# Mutating a nanobody against an LprI family lysozyme inhibitor

The starting design is a 112-residue nanobody that lies across helices and loops of its target, a lysozyme inhibitor LprI family protein from Enterobacteriaceae, using all three CDRs and part of its framework.

Target: MRVMMMLLMLFSDLSYATDLECNKVQSSDQVYLCSKQSLEASDKKLNQEYRELLKSVSVQYSSHERLKDEFIKKIKISQRSWIDFRDKNCEVLSYQIDVGTHAYETSINLCKDKMTQERSKELGLILN

Starting nanobody: EVQLVESGGGLVQAGGSLRLSCVASGITYFLLAMAWYRQPPGNERDWVATIMGSSLSYADSVKGRFTVSRDNAKNTLYLQMNSLEPEDTATYYCWDVIRKIWGQGTLVTVSS

Folding the sequences together gives this model.
Amino acid sequence: MRVMMMLLMLFSDLSYATDLECNKVQSSDQVYLCSKQSLEASDKKLNQEYRELLKSVSVQYSSHERLKDEFIKKIKISQRSWIDFRDKNCEVLSYQIDVGTHAYETSINLCKDKMTQERSKELGLILN
Amino acid sequence: EVQLVESGGGLVQAGGSLRLSCVASGITYFLLAMAWYRQPPGNERDWVATIMGSSLSYADSVKGRFTVSRDNAKNTLYLQMNSLEPEDTATYYCWDVIRKIWGQGTLVTVSS
């Protein structure tokens, strides 16, 4: 019991999914894990760009409340539609890979990651 | 029925450069997760580099000398090898990590 407790503490997997694992990606399991982390990172970046866009609209249109509210509404609707498109598009592009496999999830994650990074750039360009 | 075909290997003097190509054939959804491996004579295959989406990973022994890139329009993965050393002598293979498909390999010989 004491040896098991010490082994569990010594072999904690808290560092198992660290930057070291994704800095030297070699196996299909590492590709799967790191594709998930990459999508999580690009999703966070997209959410940041989206919030910054809404903030910039609020500042730029501060004296035109009706136009501000309408622009924000259009941005929200556009972003929701884009998310739905991204998800469906990546299913189409991954169709030939067996669902329920790590290969399928990896393909989905990398497809979404690519589209999400490109969308972040697009959002950055909306206000000249 | 995806096939991977490497090319660009050959004999080169130490300090030289080579560019390897790996052409993917068949219906593929981009080269999303690909790797380069090498097998020195009489040894096991060693990992060289991985491209996963926009992310690049390199073995310490090649970092700064080798660069992976791809051209999705040509379904081609590249390995640019600079400052080659005799220790880089190996058969180089491309590997589709998602589909678990090896190419046939291309031999690189670096002479002193």
């Amino acid at each position: 019991m004491r040896v098991m407790m010490m082994l569990l503490m010594l072999f904690s997997d808290l560092s198992y999914a660290t930057d070291l694992e994704c800095n030297k990606v070699q196996s299909s399991d590492q590709v799967y894990l790191c594709s998930k982390q990459s999508l999580e990172a690009s999703d966070k970046k997209l959410n940041q760009e989206y919030r910054e866009l809404l903030k910039s609209v609020s500042v730029q249109y501060s004296s035109h409340e009706r136009l501000k509210d309408e622009f924000i509404k259009k941005i929200k609707i556009s972003q929701r539609s884009w998310i739905d498109f991204r998800d469906k598009n990546c299913e189409v592009l991954s169709y030939q890979i067996d669902v329920g496999t790590h290969a399928y999830e990896t393909s989905i994650n990398l497809c979404k990651d690519k589209m999400t990074q490109e969308r972040s750039k697009e959002l950055g360009l909306i206000l000249n | 029925e995806v096939q991977l075909v490497e090319s660009g290997g050959g004999l080169v003097q130490a300090g030289g450069s080579l560019r390897l190509s790996c052409v993917a054939s068949g219906i593929t959804y981009f080269l999303l997760a690909m790797a380069w491996y090498r097998q020195p004579p009489g040894n096991e295959r060693d990992w060289v580099a991985t491209i996963m989406g926009s992310s690049l990973s390199y073995a310490d022994s090649v970092k700064g000398r080798f660069t992976v890139s791809r051209d999705n329009a040509k379904n081609t993965l590249y390995l640019q090898m600079n400052s080659l050393e005799p220790e880089d002598t190996a058969t180089y293979y491309c590997w589709d990590v998602i589909r678990k498909i090896w190419g046939q390999g291309t031999l690189v010989t670096v002479s002193s």

Numbering is sequential along each chain and follows no antibody scheme. All structures and binding effects here are computed, and would need experiments to confirm them.

The nanobody holds the target's Lys24–Gln26 loop: Trp47 and Ser57 lean against it, Tyr37 and Thr50 hydrogen-bond to its backbone, and Asp60 forms a salt bridge with its lysine. Met52 of CDR2 sits among target Val31, Cys34, Ser35 and Leu110. In CDR3, Val97 meets target Ser28 and Val31, while Ile98 meets target Ile97, Ala103, Thr106 and Ser107. CDR1 rests Tyr29 on target Leu93 and Cys111, and Leu32 on target Leu110.

Each candidate mutates the template, meaning the best nanobody so far, and is compared with it.

## Ser54Gln and Ser57Asp

With Ser54Gln and Ser57Asp, predicted affinity decreases sharply. In the template, Ser54 only grazes target Gln117 and Ser57 lies against target Lys24, but the candidate cannot be placed reliably. Aspartate might seem a natural partner for that lysine. However, the nanobody's Asp60 already pairs with it, so a second carboxylate may pay for desolvation with little return. The glutamine could also contribute.

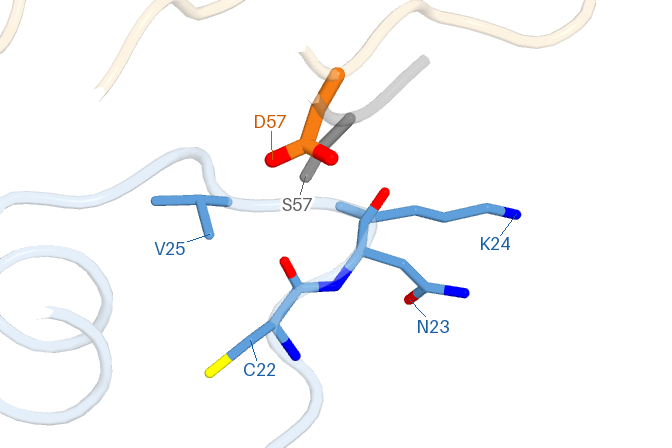
Ser57Asp, with the old side chain in gray, the new one in orange and target Cys22 to Val25 in blue. Here and below, any dashes link polar atoms that lie close in one sampled model; the text counts only contacts that most of the models share.

## Phe30Tyr and Met52Glu

The predicted effect of Phe30Tyr with Met52Glu is strongly negative, and no convincing pose emerges. Phe30 merely brushes target Lys114, which makes Met52Glu the likelier cause. It would put a charge between target Val31 and Leu110, whose hydrocarbon cannot replace the water a carboxylate gives up.

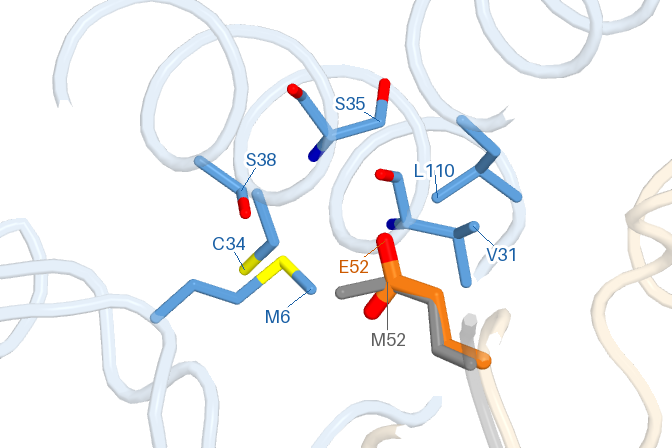
Met52Glu among target Val31, Cys34, Ser35 and Leu110.

## Tyr29Leu and Lys100Phe

Tyr29Leu plus Lys100Phe scores below the template. Phe100 settles against target Ser28, which the lysine hardly reached, but Leu29 loses the tyrosine's hold on target Leu93 and Cys111. Covering a small polar serine may be poor compensation for that hydrophobic packing.

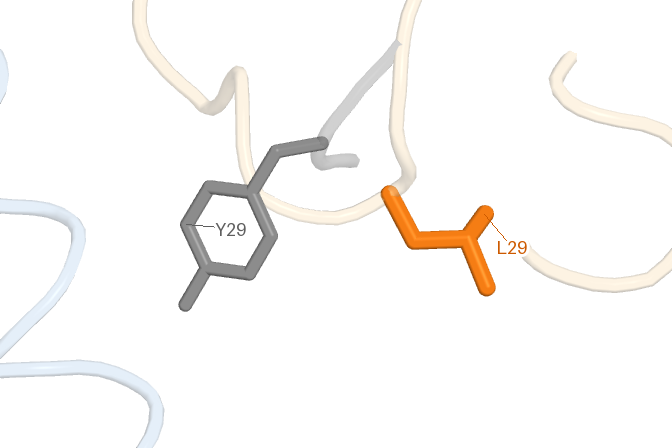
Tyr29Leu, with the old binder laid onto the new pose and no target residue close enough to draw.

## Met52Thr and Tyr58Phe

Together, Met52Thr and Tyr58Phe are expected to reduce affinity. Either ring at position 58 only skims target Lys24. Thr52 keeps target Val31 but loses Cys34, Ser35 and Leu110, suggesting that a short, branched side chain cannot span the helices as methionine does.

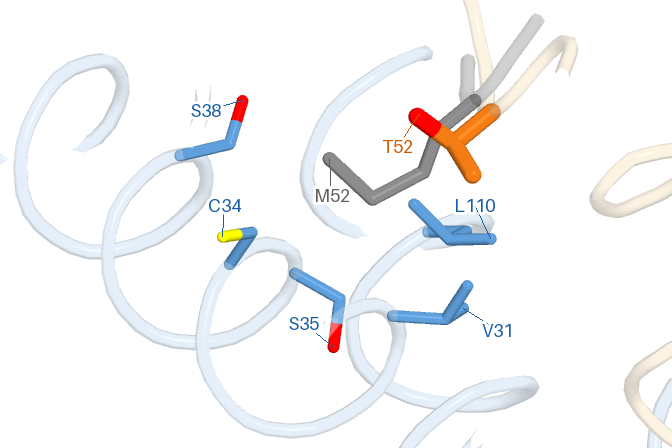
Met52Thr beside target Val31, Cys34, Ser35 and Leu110.

## Tyr29Phe and Ser57Trp

Tyr29Phe and Ser57Trp are predicted to strengthen binding, and both enter the template. Where serine touched only target Lys24, Trp57 covers Lys24 and Val25 and hydrogen-bonds to the backbone of Cys22. An indole suits such a loop, offering a broad face for packing and an NH for a carbonyl. Phe29 has no lasting contact, so the tryptophan probably supplies the gain, although it is not tested alone.

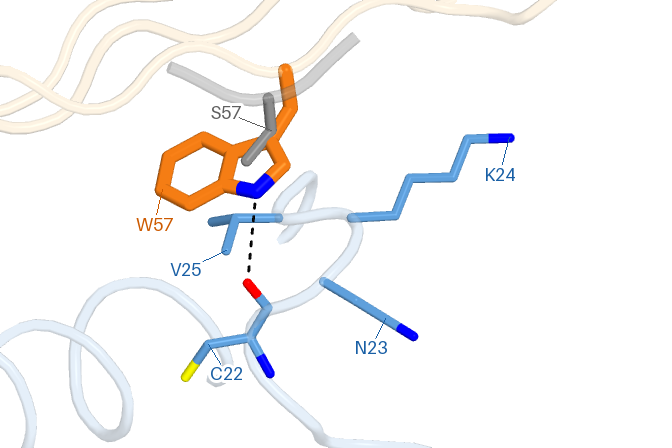
Ser57Trp along the target loop from Cys22 to Val25.

## Met52Leu, Trp57Phe and Ile98His

The candidate carrying Met52Leu, Trp57Phe and Ile98His scores far below the template. Its pose is uncertain, and several contact sites change at once. Leucine reshapes the side chain between the target helices, phenylalanine cannot donate the hydrogen bond to target Cys22, and histidine brings polarity to target Ala103 and Thr106. Their shares of the loss cannot be separated.

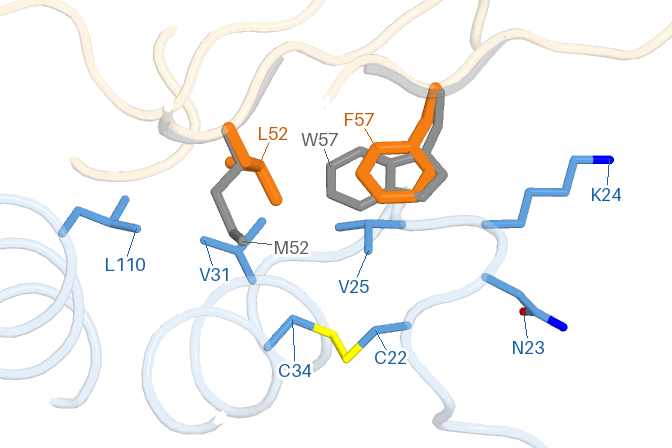
Met52Leu and Trp57Phe laid onto the earlier pose, near target Cys22 to Val25, Val31, Cys34 and Leu110.

## Met52His and Tyr58Gln

Met52His with Tyr58Gln is predicted to weaken binding greatly, leaving no dependable pose. Tyr58 has only a glancing contact with target Lys24, so suspicion falls on position 52. A rigid, polar imidazole probably fits poorly where the flexible thioether lies between target Val31 and Leu110.

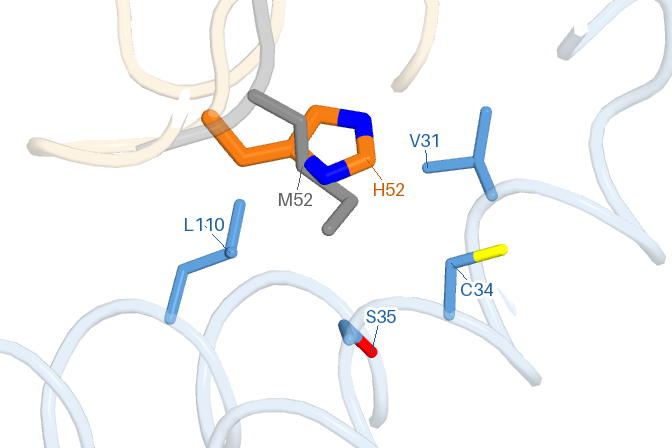
Met52His with target Val31, Cys34, Ser35 and Leu110.

## Phe30Gly, Leu32Ala and Trp57Ser

Predicted affinity decreases with Phe30Gly, Leu32Ala and Trp57Ser. In this template Phe30 rests on target Leu93, a contact glycine gives up, while Ala32 keeps target Leu110 but loses Ser107. Ser57 still meets target Lys24 and Val25, and bonds to the backbone of Val25 instead of Cys22. All three side chains shrink, so less buried surface is a plausible explanation.

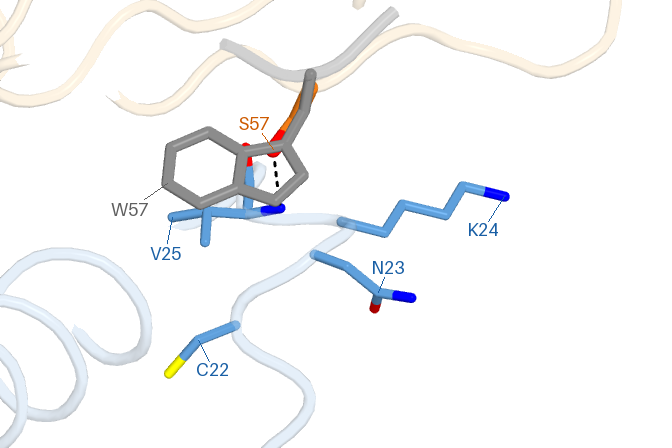
Trp57Ser next to target Cys22, Asn23, Lys24 and Val25.

## Leu32Ala, Met52Leu and Trp57Ser

For Leu32Ala, Met52Leu and Trp57Ser, the predicted effect is negative. Leu52 reaches the same target residues as methionine, so leucine can be accommodated. Ala32, though, scarcely reaches target Leu110, and Ser57 bonds to the backbone of target Asn23 without covering Lys24 or Val25. New contacts from Phe30 to target Lys114, and from Leu31 to target Leu93 and Cys111, apparently fail to compensate.

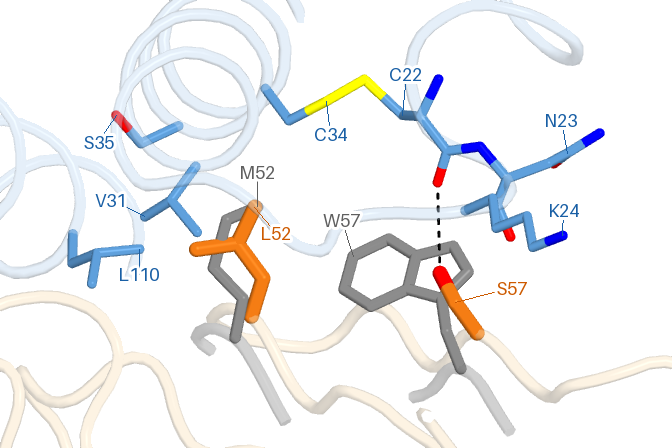
Met52Leu and Trp57Ser with target Cys22 to Lys24, Val31, Cys34, Ser35 and Leu110.

## Phe30Tyr, Thr50Ser and Ile98Thr

Combining Phe30Tyr, Thr50Ser and Ile98Thr is expected to reduce affinity severely. No trustworthy pose remains, but each mutation makes a packing residue more polar: Phe30 against target Leu93, Thr50 against target Val25, and Ile98 against target Ala103 and Thr106. The combined loss of hydrophobic character may be too much.

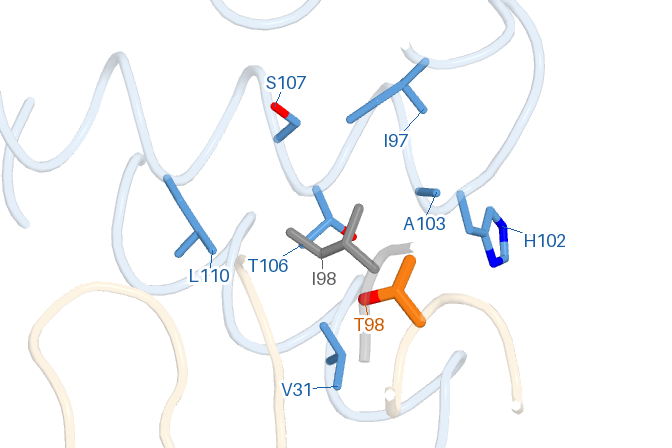
Ile98Thr near target Val31, Ile97, Ala103, Thr106 and Ser107.

## Ala33Val and Lys100Asn

Ala33Val and Lys100Asn score far below the template. Position 33 still touches target Val31, and position 100 gives up only a marginal contact with target Ser28, yet the nanobody shifts. Thr50 loses its bond to target Val25 and Met52 leaves target Val31. Trp47 moves from target Gln26 to Asn23, with the nanobody's Trp95 now meeting that glutamine. Valine's extra methyl groups may wedge a close-fitting interface out of register.

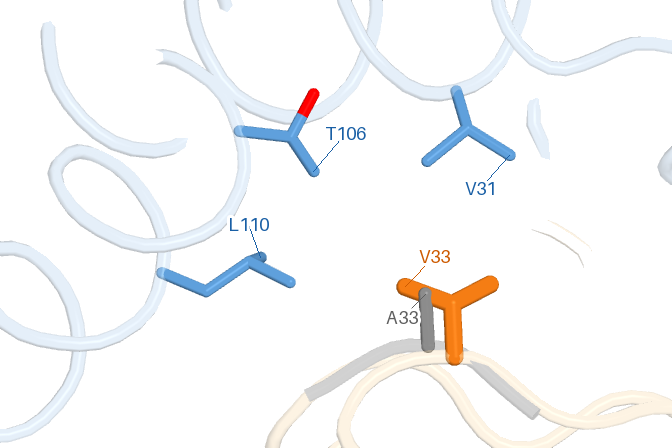
Ala33Val facing target Val31, Thr106 and Leu110.

## Phe29Leu and Ile98Met

Predicted affinity increases with Phe29Leu and Ile98Met, making this the template. Met98 keeps target Ala103 and Thr106 and adds Ser28, Val31 and His102, probably because its longer, unbranched chain can reach across both helices. Neither residue at position 29 holds a stable contact. CDR1 does adjust, however: Leu31 gains target Leu93 and Cys111, while Leu32 loses target Leu110.

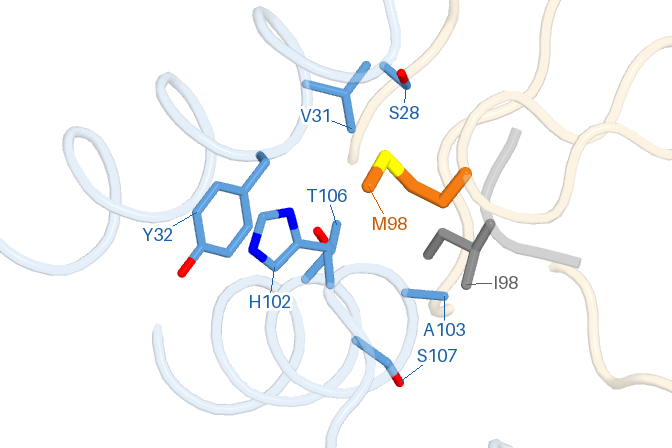
Ile98Met among target Ser28, Val31, His102, Ala103 and Thr106.

## Ala33Ile, Met52Val and Met98Leu

Ala33Ile, Met52Val and Met98Leu have a strongly negative predicted effect, and the candidate finds no well-defined pose. All three original residues converge on target Val31. Enlarging the alanine while replacing both methionines with shorter, branched side chains could crowd one spot and leave gaps beside it.

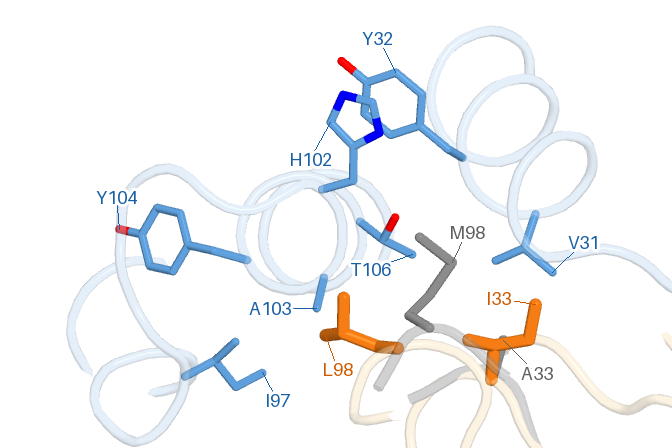
Met98Leu and Ala33Ile laid onto the earlier pose, near target Val31, His102, Ala103 and Thr106.

## Leu29Trp, Phe30Gly and Val97Tyr

Leu29Trp, Phe30Gly and Val97Tyr are expected to enhance affinity, and all are carried forward. Tyr97 retains valine's contacts with target Ser28 and Val31, extends over Gln26 and Ser27, and adds a backbone hydrogen bond to Ser28. Trp29 reaches target Gln96 and Ile97, where leucine had no steady partner, and Gly30 sacrifices only a faint touch on target Leu93.

Elsewhere, Tyr37 regains its bond to target Gln26, and Leu32 and Met98 pick up target Ser107. Leu31 releases target Leu93 and Cys111, and Met98 releases target Ser28. The large rings plausibly help by covering more loop surface, but no single mutation can be credited.

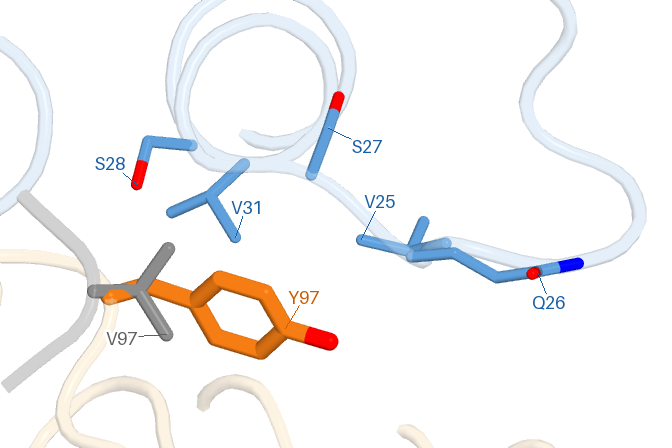
Val97Tyr against target Val25 to Ser28 and Val31.

## Gly53Trp, Trp57Glu and Met98His

With Gly53Trp, Trp57Glu and Met98His, predicted affinity decreases steeply, and the placement becomes unreliable. Gly53 lies just within reach of target Leu110, perhaps leaving no room for an indole. Glutamate replaces a ring that covers target Lys24 and Val25, at a position bonded to the backbone of Cys22 and Asn23. Histidine may be too polar and rigid to follow methionine along target Ala103, Thr106 and Ser107.

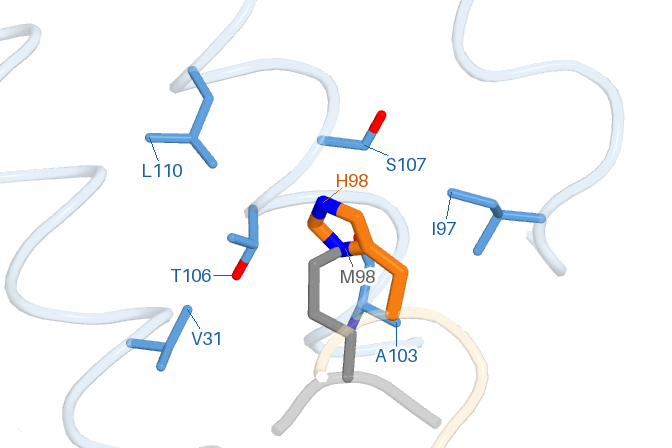
Met98His beside target Val31, Ala103, Thr106 and Ser107.

## Ala33Ser and Met98Ala

Ala33Ser plus Met98Ala is predicted to weaken binding substantially. The nanobody adopts a different pose: position 33 trades target Val31 for Ile97, and position 98 leaves the target's Ala103–Ser107 stretch for Gln96. Truncating methionine probably removes an anchor, and a hydroxyl beside target Val31 may also be unwelcome.

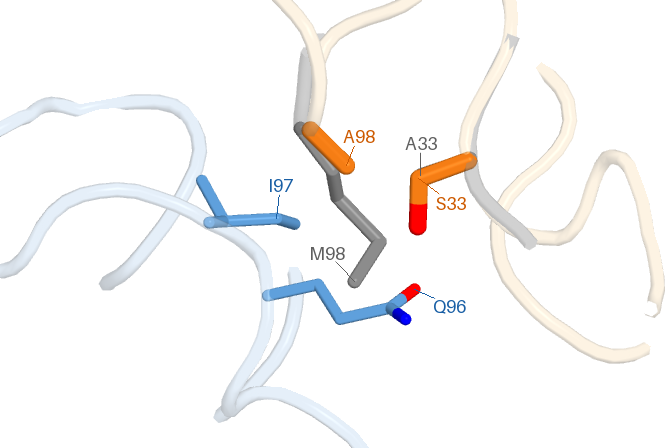
Met98Ala and Ala33Ser near target Gln96 and Ile97, with the old binder laid onto the new pose.

## Ser54Phe and Tyr97Leu

The Ser54Phe and Tyr97Leu candidate scores below the template. Leu97 preserves the backbone hydrogen bond and most of tyrosine's packing, but misses target Gln26. Trp29 also loses target Gln96, and Met98 loses target Ser107. Fresh contacts from Phe54 to target Lys114 and from Lys100 to target Ser28 do not make up the difference, suggesting that the tyrosine's reach matters.

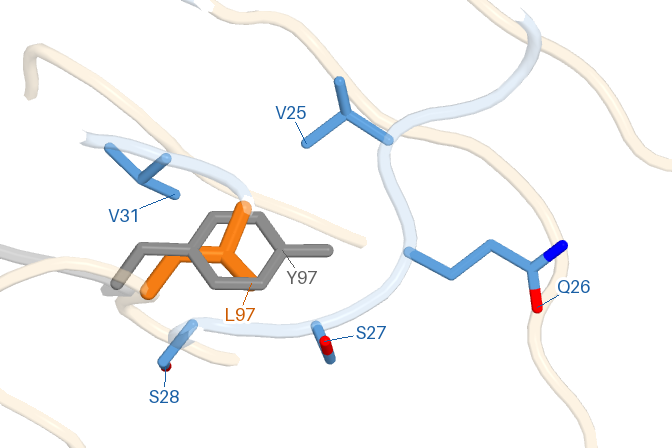
Tyr97Leu alongside target Val25 to Ser28 and Val31.

## Thr28His and Trp57Tyr

Thr28His and Trp57Tyr leave predicted affinity essentially unchanged, so the template stays. The nanobody's position 28 only grazes target Gln96 either way. Tyr57 lacks the backbone bonds to target Cys22 and Asn23 but lies across Asn23, Lys24 and Val25. Aromatic coverage may therefore matter more here than those particular bonds.

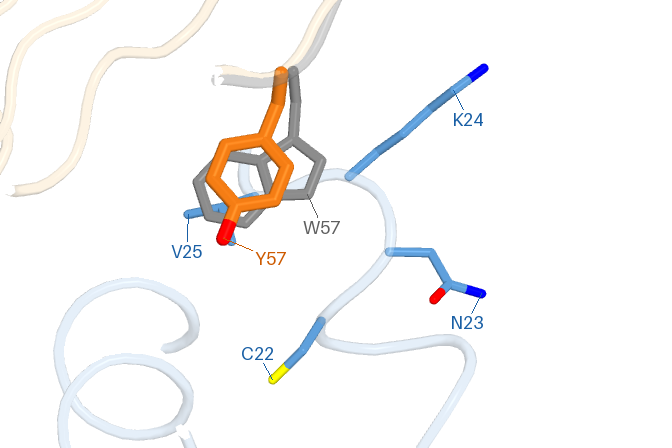
Trp57Tyr over target Cys22, Asn23, Lys24 and Val25.

## The resulting design and what the target favors

The best design carries Tyr29Trp, Phe30Gly, Ser57Trp, Val97Tyr and Ile98Met. It scores far above the start, and its interface is predicted with confidence.

Final nanobody: EVQLVESGGGLVQAGGSLRLSCVASGITWGLLAMAWYRQPPGNERDWVATIMGSSLWYADSVKGRFTVSRDNAKNTLYLQMNSLEPEDTATYYCWDYMRKIWGQGTLVTVSS

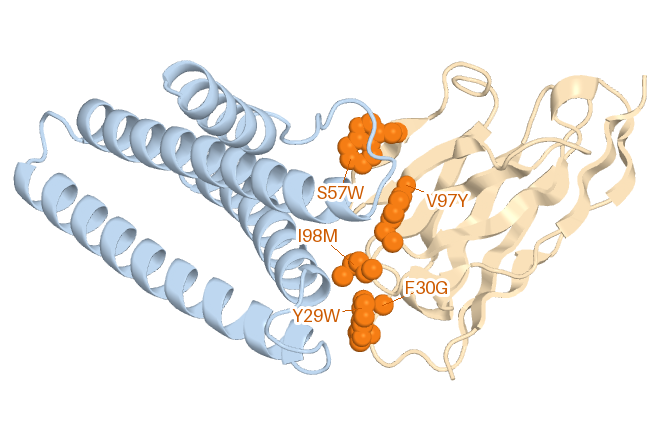
The whole final complex, with the target pale blue, the binder pale orange and side chains that differ from the start as orange spheres.

The predictions favor a flexible hydrophobic center against the target helices. On the nanobody, that means methionine at 52 to span target Val31 and Leu110, methionine at 98 along target Ala103 to Ser107, and a small alanine at 33.

Around that center they favor aromatic rings on the target loops: tryptophan or tyrosine at 57, tyrosine at 97 and, less certainly, tryptophan at 29. The nanobody's Tyr37, Trp47, Thr50 and Asp60 hold the target's Lys24–Gln26 loop in both the starting and final designs, although none is tested alone.

Because the mutations come in groups, individual preferences remain inferences. Even so, the predictions argue against charged, polar or short side chains at 52 and 98, branched bulk at 33, and small or acidic residues at 57.